# Side-chain swaps in a minibinder against an HPt domain-containing protein

The target was an HPt domain-containing protein from Bacteroidota.

Target sequence: MHHSPDALAGFSLYLKGKVSDSIKSALDSWGLVVYSGDSFQEDVHYDLVIEKDQIPMKDSDSIFQFLSDNFPPVPAVRADEKAINLLYKDMPELILEVNTLAKASLQEDLEVLRSANDLDVTASILHKMKTTLAHIGYIGLQSEVVAWERIWKHGQGQSSRFENWTDHKDSLLSRISAVEELL

Starting binder sequence: DDEKNLKKIEKFLEFMEDYMKFIIKSGDFSEFFRKVLEKMEKILQKLLREFLRKIRRRRRRRRR

Computed backbone of the complex, before any changes:
Amino acid sequence: MHHSPDALAGFSLYLKGKVSDSIKSALDSWGLVVYSGDSFQEDVHYDLVIEKDQIPMKDSDSIFQFLSDNFPPVPAVRADEKAINLLYKDMPELILEVNTLAKASLQEDLEVLRSANDLDVTASILHKMKTTLAHIGYIGLQSEVVAWERIWKHGQGQSSRFENWTDHKDSLLSRISAVEELL
Amino acid sequence: DDEKNLKKIEKFLEFMEDYMKFIIKSGDFSEFFRKVLEKMEKILQKLLREFLRKIRRRRRRRRR
Repeated sequence: MHHSPDALAGFSLYLKGKVSDSIKSALDSWGLVVYSGDSFQEDVHYDLVIEKDQIPMKDSDSIFQFLSDNFPPVPAVRADEKAINLLYKDMPELILEVNTLAKASLQEDLEVLRSANDLDVTASILHKMKTTLAHIGYIGLQSEVVAWERIWKHGQGQSSRFENWTDHKDSLLSRISAVEELL
Repeated sequence: DDEKNLKKIEKFLEFMEDYMKFIIKSGDFSEFFRKVLEKMEKILQKLLREFLRKIRRRRRRRRR
């Protein structure tokens, strides 16, 4: 039995220790943003920090349930500085220009989404926002937007977090708006 | 000096190539990508003008 794709989309997990390739694949398939290695910083907020010894290693259902029980209700909003630096490696001056463009783009898209009732309009704007969020390093929010886009286009990903857009729209848009205001 | 400026241009061109591959793989040709490309073009034009200005200054010194 495997769980819906993107069921844990947007959550950040810091995992201490090595896990098998099959476990890594399962974590990725659920939409998690997984961090590991020596880069842990106690002043950086992750949604969950665990050691591999804390994970029930018996099967993916046990792992999924453990993670679901221990994540907070809503993913934290944070930029992935490593992703930003990798994307703009030799051209850091472009980051400021991209942030300015992203702010304007998110402002426009948020305005449309707040009043949108049309599924095609909603899906179109979410598609644009996933690209914008990727360019400014908000990988968790990008993953959530991707999860919603998939449900609207394909009807897949049967997760309580992604079943009723109306119930979850305000939370998502509020967090994206907070990003826009920080830019 | 001339090698340093040329290296900057080469690195920027490599970056542009990698970014174009990123766009192609994403399948997204939105207005946002176009605006980012315009900023990259302006940066490249600036690097090329600086390179050409240094070459012109060296040519003037040699003719004297």

All structures and changes in binding described here were predicted, not measured.

## 1. F15I + D18E + F32H

Under F15I + D18E + F32H, the interface was predicted to become weaker than in the starting design, the initial reference. On the binder's first helix, Phe15 had rested against the target's Tyr88, Met91 and Leu94, and Asp18 had formed a salt bridge with Lys89. On its second helix, Phe32 had lain against target Leu101, Ala102, Thr132 and His135. The mutant could not be placed reliably, so its contacts were unknown and no single swap could be blamed.

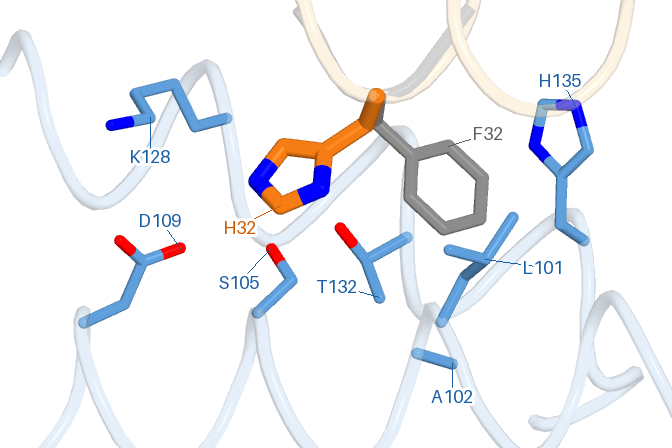
F32H overlaid on the earlier pose near target Leu101, Ala102, Thr132 and His135, with the old side chain gray, the new one orange and target residues blue. In every panel, a dashed line is a polar contact in that particular model; some don't hold up in repeat predictions, and the text doesn't count them.

## 2. D18E + Y19L + I43E

Against the reference, D18E + Y19L + I43E gave weaker predicted binding. The binding geometry was uncertain. Leucine could not reproduce the hydrogen bond from binder Tyr19 to target His135, and glutamate put a charge where Ile43 had met the target's nonpolar Met91 and Leu94. Either might have outweighed the conservative lengthening of Asp18.

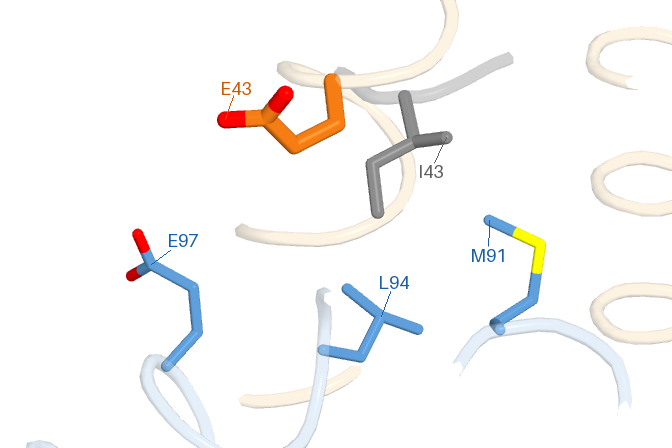
I43E beside target Met91, Leu94 and Glu97.

## 3. F12R + Y19M + F32H

The F12R + Y19M + F32H mutant was judged detrimental to modelled binding. Again no dependable pose emerged. The swaps replaced the binder's Phe12, which had touched target Met91, with a charged residue and altered both Tyr19 and Phe32 beside target His135. Lost nonpolar contact and hydrogen bonding were plausible causes, and the starting design remained the reference.

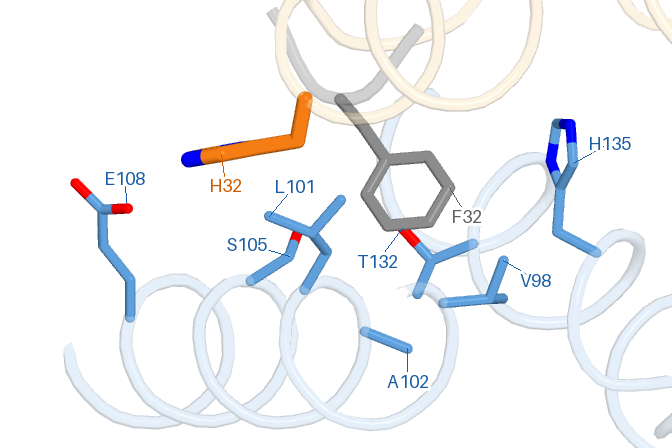
F32H among target Val98, Leu101, Ala102, Thr132 and His135.

## 4. F12L + F15W + I43L

With F12L + F15W + I43L, the interface was predicted to grow stronger. Binder Trp15 kept the phenylalanine's contacts with target Tyr88, Met91 and Leu94, reached Lys89, and hydrogen-bonded to the backbone of Leu87. Tryptophan offers a broad ring and an NH donor, which phenylalanine lacks. Leu12 only grazed target Met91 and Leu94, as Leu43 did Glu93 and Leu94.

Elsewhere, binder Lys11 gained a hydrogen bond to the target's Lys89 backbone and contact with Lys89 and Met91, while Lys39 drew away from Glu97. Trp15 was an attractive explanation but was not tested alone. All three swaps entered the reference.

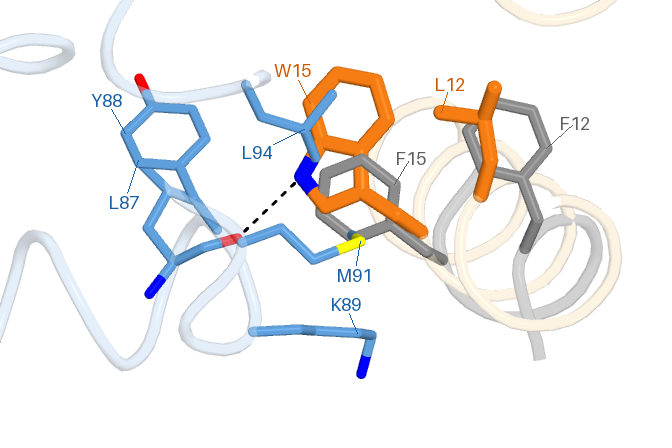
F15W and F12L beside target Leu87, Tyr88, Lys89, Met91 and Leu94.

## 5. K11I + F32S

Compared with the new reference, K11I + F32S was predicted to bind far more weakly. No trustworthy placement was found. Isoleucine lacked the amino group with which binder Lys11 could bond to the target's Lys89 backbone. Serine was probably too small and polar to cover the patch beneath Phe32, which spanned target Leu101, Ala102, Ser105, Thr131, Thr132 and His135.

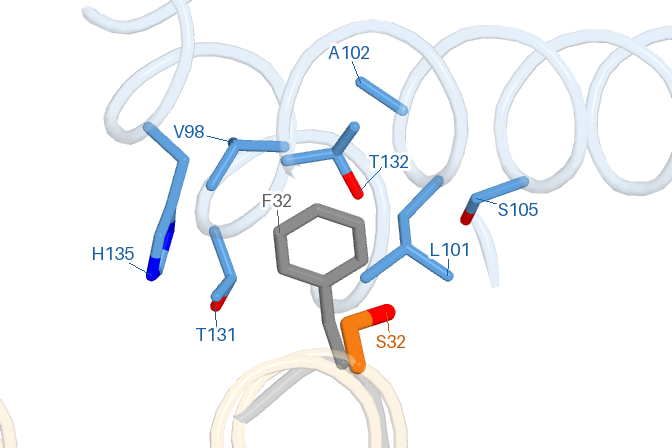
F32S overlaid on the earlier pose near target Leu101, Ala102, Thr132 and His135.

## 6. L12V

L12V proved detrimental in the prediction. Binder Val12 sat against target Met91, where leucine had only brushed Met91 and Leu94. Binder Leu43 gained contact with Leu94, and Lys11 lost its packing against Lys89. These mixed changes did not clearly explain the result, although valine's lower helix propensity may have contributed. Leu12 was kept.

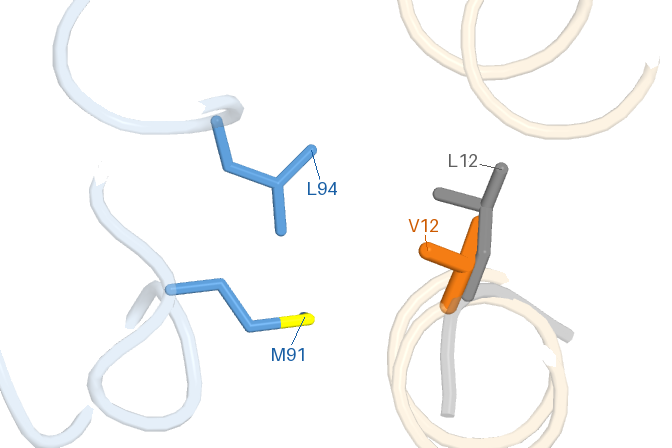
L12V next to target Met91 and Leu94.

## 7. K39R

Under K39R, the interface was expected to become stronger. In the reference, Lys39 on the binder's second helix had touched only target Leu101. Arginine kept that contact, lay along Glu97 and formed a salt bridge with it. Its longer reach and broad guanidinium group probably helped it serve both neighbours. Binder Lys8 also met target Met91, and Glu14 met Lys89. This mutant became the reference.

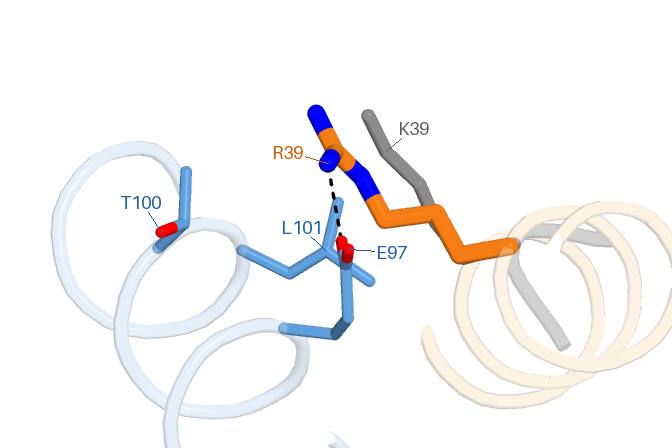
K39R with target Glu97, Thr100 and Leu101.

## 8. K11S + F32D + M40W

Relative to the reference, K11S + F32D + M40W had far weaker predicted binding. Its position on the target was unresolved. Serine shortened the binder side chain that had reached the target's Lys89 backbone, aspartate brought a charge to the largely nonpolar Phe32 site, and tryptophan added bulk where Met40 had met target Leu94 and Glu97. Their effects could not be separated.

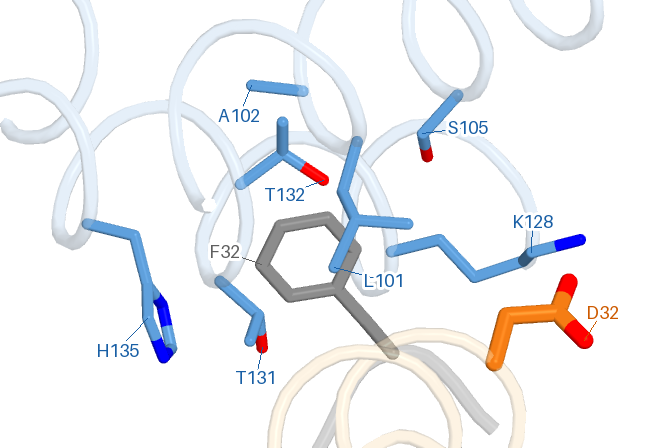
F32D overlaid on the earlier pose near target Leu101, Ala102, Lys128 and His135.

## 9. F32Q

F32Q was judged severely detrimental to modelled binding. This swap alone left the binder without a credible pose. Flexible, polar glutamine presumably could not replace a flat hydrophobic ring against target Leu101, Ala102, Ser105, Thr132 and His135. That reading also fitted the mutants carrying histidine, serine or aspartate here, though each had contained other swaps.

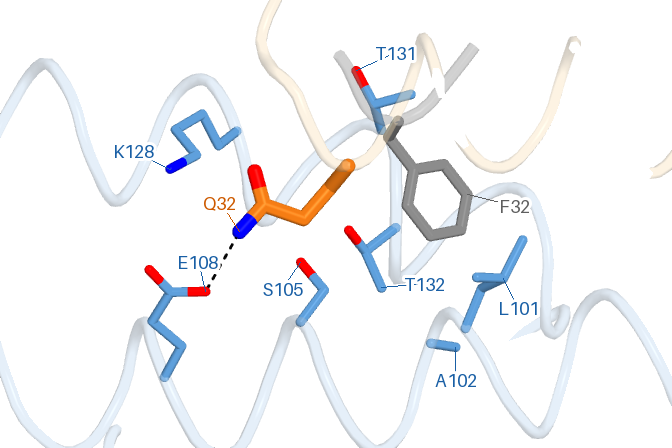
F32Q near target Leu101, Ala102, Ser105 and Thr132.

## 10. M40L

With M40L, the interface was predicted to become much weaker. Binder Met40 had touched target Leu94 and Glu97, whereas leucine reached only Leu94. The Lys8 and Glu14 contacts with target Met91 and Lys89 disappeared, while binder Asp28 gained a hydrogen bond to Thr131. Branched leucine may have fitted less readily than pliable methionine and shifted the binder, but the contacts hardly accounted for so large an effect.

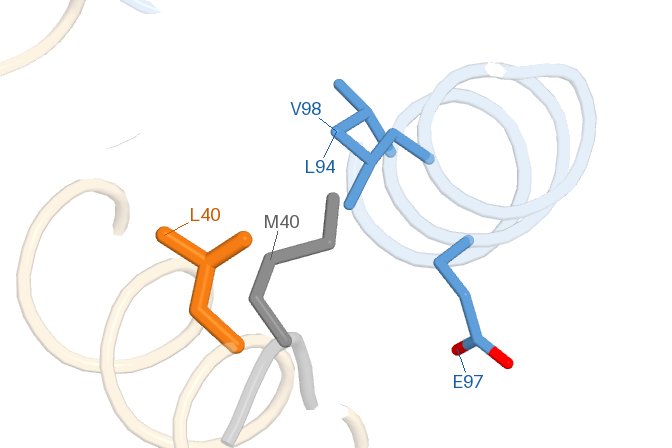
M40L facing target Leu94, Glu97 and Val98.

## 11. L12Y

Set against the reference, L12Y gave weaker computed binding. Binder Leu12 had by now settled against target Leu94, which the larger tyrosine merely skimmed. Binder Trp15 and Phe32 gained contact with Met91 and Val98, respectively, but Lys8 lost both Met91 and a salt bridge to Glu93, and Glu14 lost Lys89. The ring may have displaced this stretch of the first helix. Leucine again stayed.

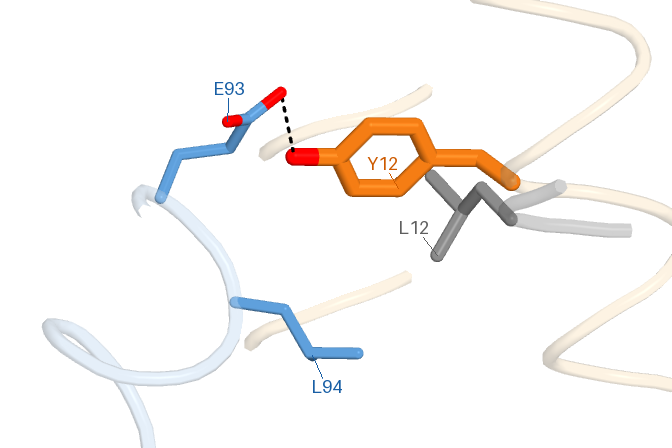
L12Y near target Glu93 and Leu94.

## 12. M40A

M40A came out as beneficial to predicted binding. Alanine gave up methionine's contact with target Glu97 and scarcely reached Leu94, and binder Lys8 lost Met91. However, binder Leu12 and Trp15 now closed on Met91, and Leu43 on Leu94. A small, helix-favouring residue probably let its neighbours settle, which would also fit the poor showing of branched leucine here. Ala40 was carried forward.

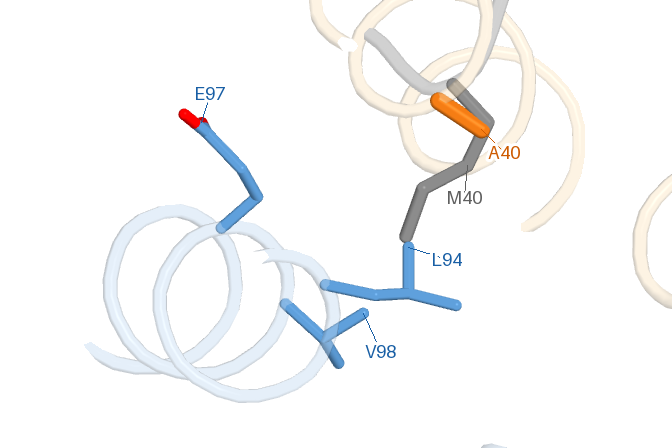
M40A facing target Leu94, Glu97 and Val98.

## 13. M20E + L47F

Under M20E + L47F, the modelled interface became stronger. Binder position 20, on the first helix, made no lasting contact with the target before or after. On the second helix, Phe47 reached target Glu93, which leucine had not steadily done, and Arg39 gained packing against Glu97. The ring may have extended the interface along the glutamate's aliphatic stem, but an indirect effect of Glu20 could not be excluded. Both swaps joined the reference.

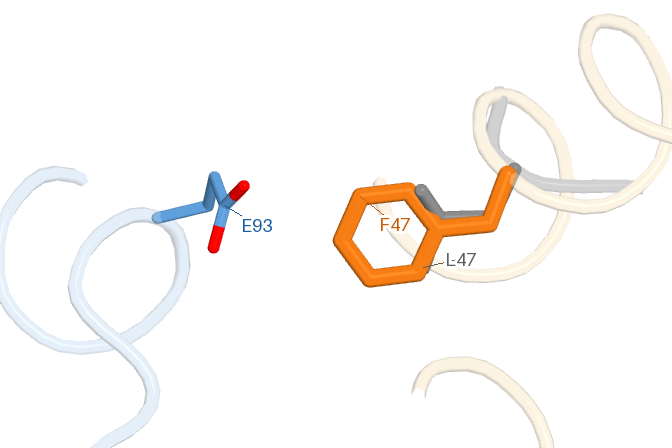
L47F beside target Glu93.

## 14. F22A

F22A and the reference were about equivalent in predicted binding. Neither residue at this position on the binder's first helix engaged the target consistently, which probably explained why so large a truncation mattered so little. Phe22 was retained.

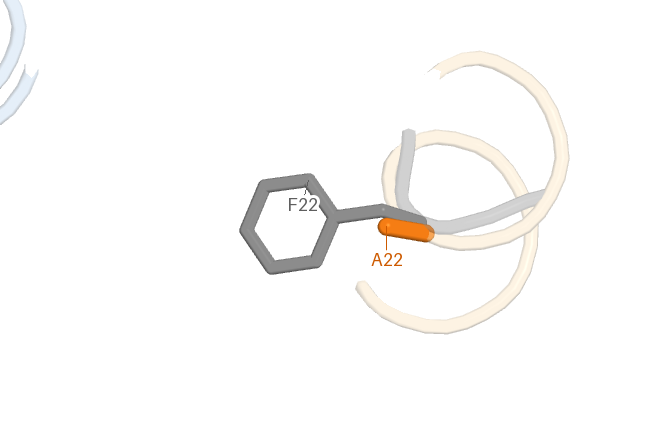
F22A, with no target residue close enough to be drawn.

## 15. W15F + F33K + R39K

The W15F + F33K + R39K mutant was judged essentially inconsequential for computed binding. Binder Phe15 kept target Tyr88, Lys89 and Leu94 but lost Met91 and the hydrogen bond to Leu87. Lys33 touched target Thr131 and His135 as phenylalanine had, and Lys39 preserved arginine's contacts, including the Glu97 salt bridge. Binder Val36 moved from Leu101 to Val98, Lys11 lost its hydrogen bond to Lys89, and Leu12 lost Leu94.

Trp15 and Arg39 thus seemed dispensable in this combination, although opposing effects might have cancelled. The reference was unchanged.

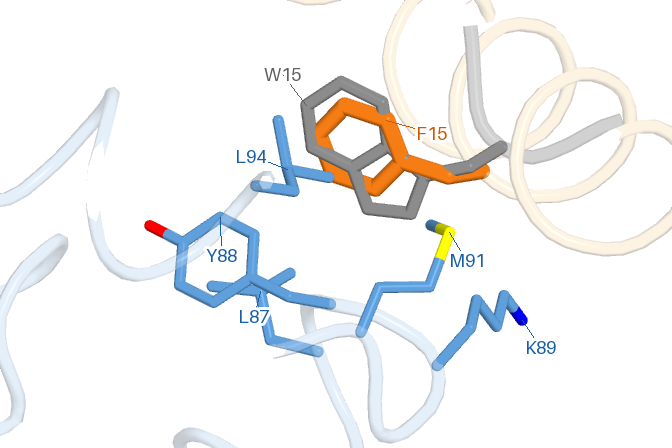
W15F beside target Leu87, Tyr88, Lys89, Met91 and Leu94.

## What the target favoured

The best design was mutant 13, carrying F12L + F15W + M20E + K39R + M40A + I43L + L47F. It was predicted to bind far more strongly than the starting design, with a confidently modelled interface.

Final binder sequence: DDEKNLKKIEKLLEWMEDYEKFIIKSGDFSEFFRKVLERAEKLLQKFLREFLRKIRRRRRRRRR

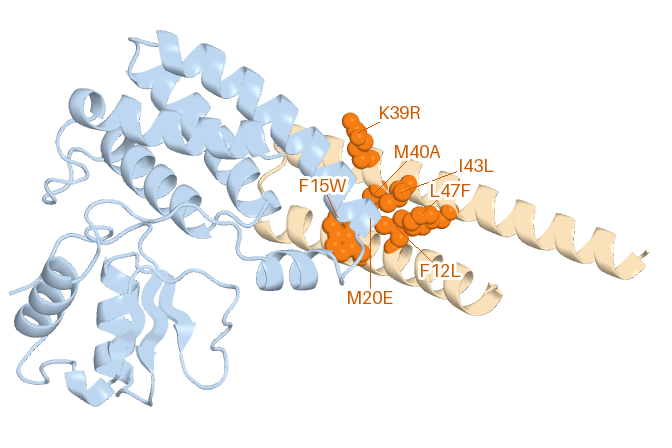
The final complex, with the target pale blue, the binder pale orange and side chains that differ from the start as orange spheres.

The predictions favoured hydrophobic cover at two sites on the target. Around Leu101, Ala102, Thr132 and His135, the binder's Phe32 appeared central, supported by Val36, Phe33 and a hydrogen bond from Tyr19. Around Tyr88, Met91 and Leu94, they favoured an aromatic residue at binder position 15, flanked by leucines at 12 and 43, with a small alanine at 40.

Polar contacts bordered these sites. A long cation at binder position 39 paired with target Glu97, and Lys8 with Glu93, which Phe47 also touched. Binder Glu14 and Asp18 paired with the side chain of target Lys89, and Lys11 bonded to its backbone.

The clearest things to avoid were polar replacements for Phe32, leucine at 40, and valine or tyrosine at 12. Binder position 22 appeared tolerant, as did position 33 in the one combination tried.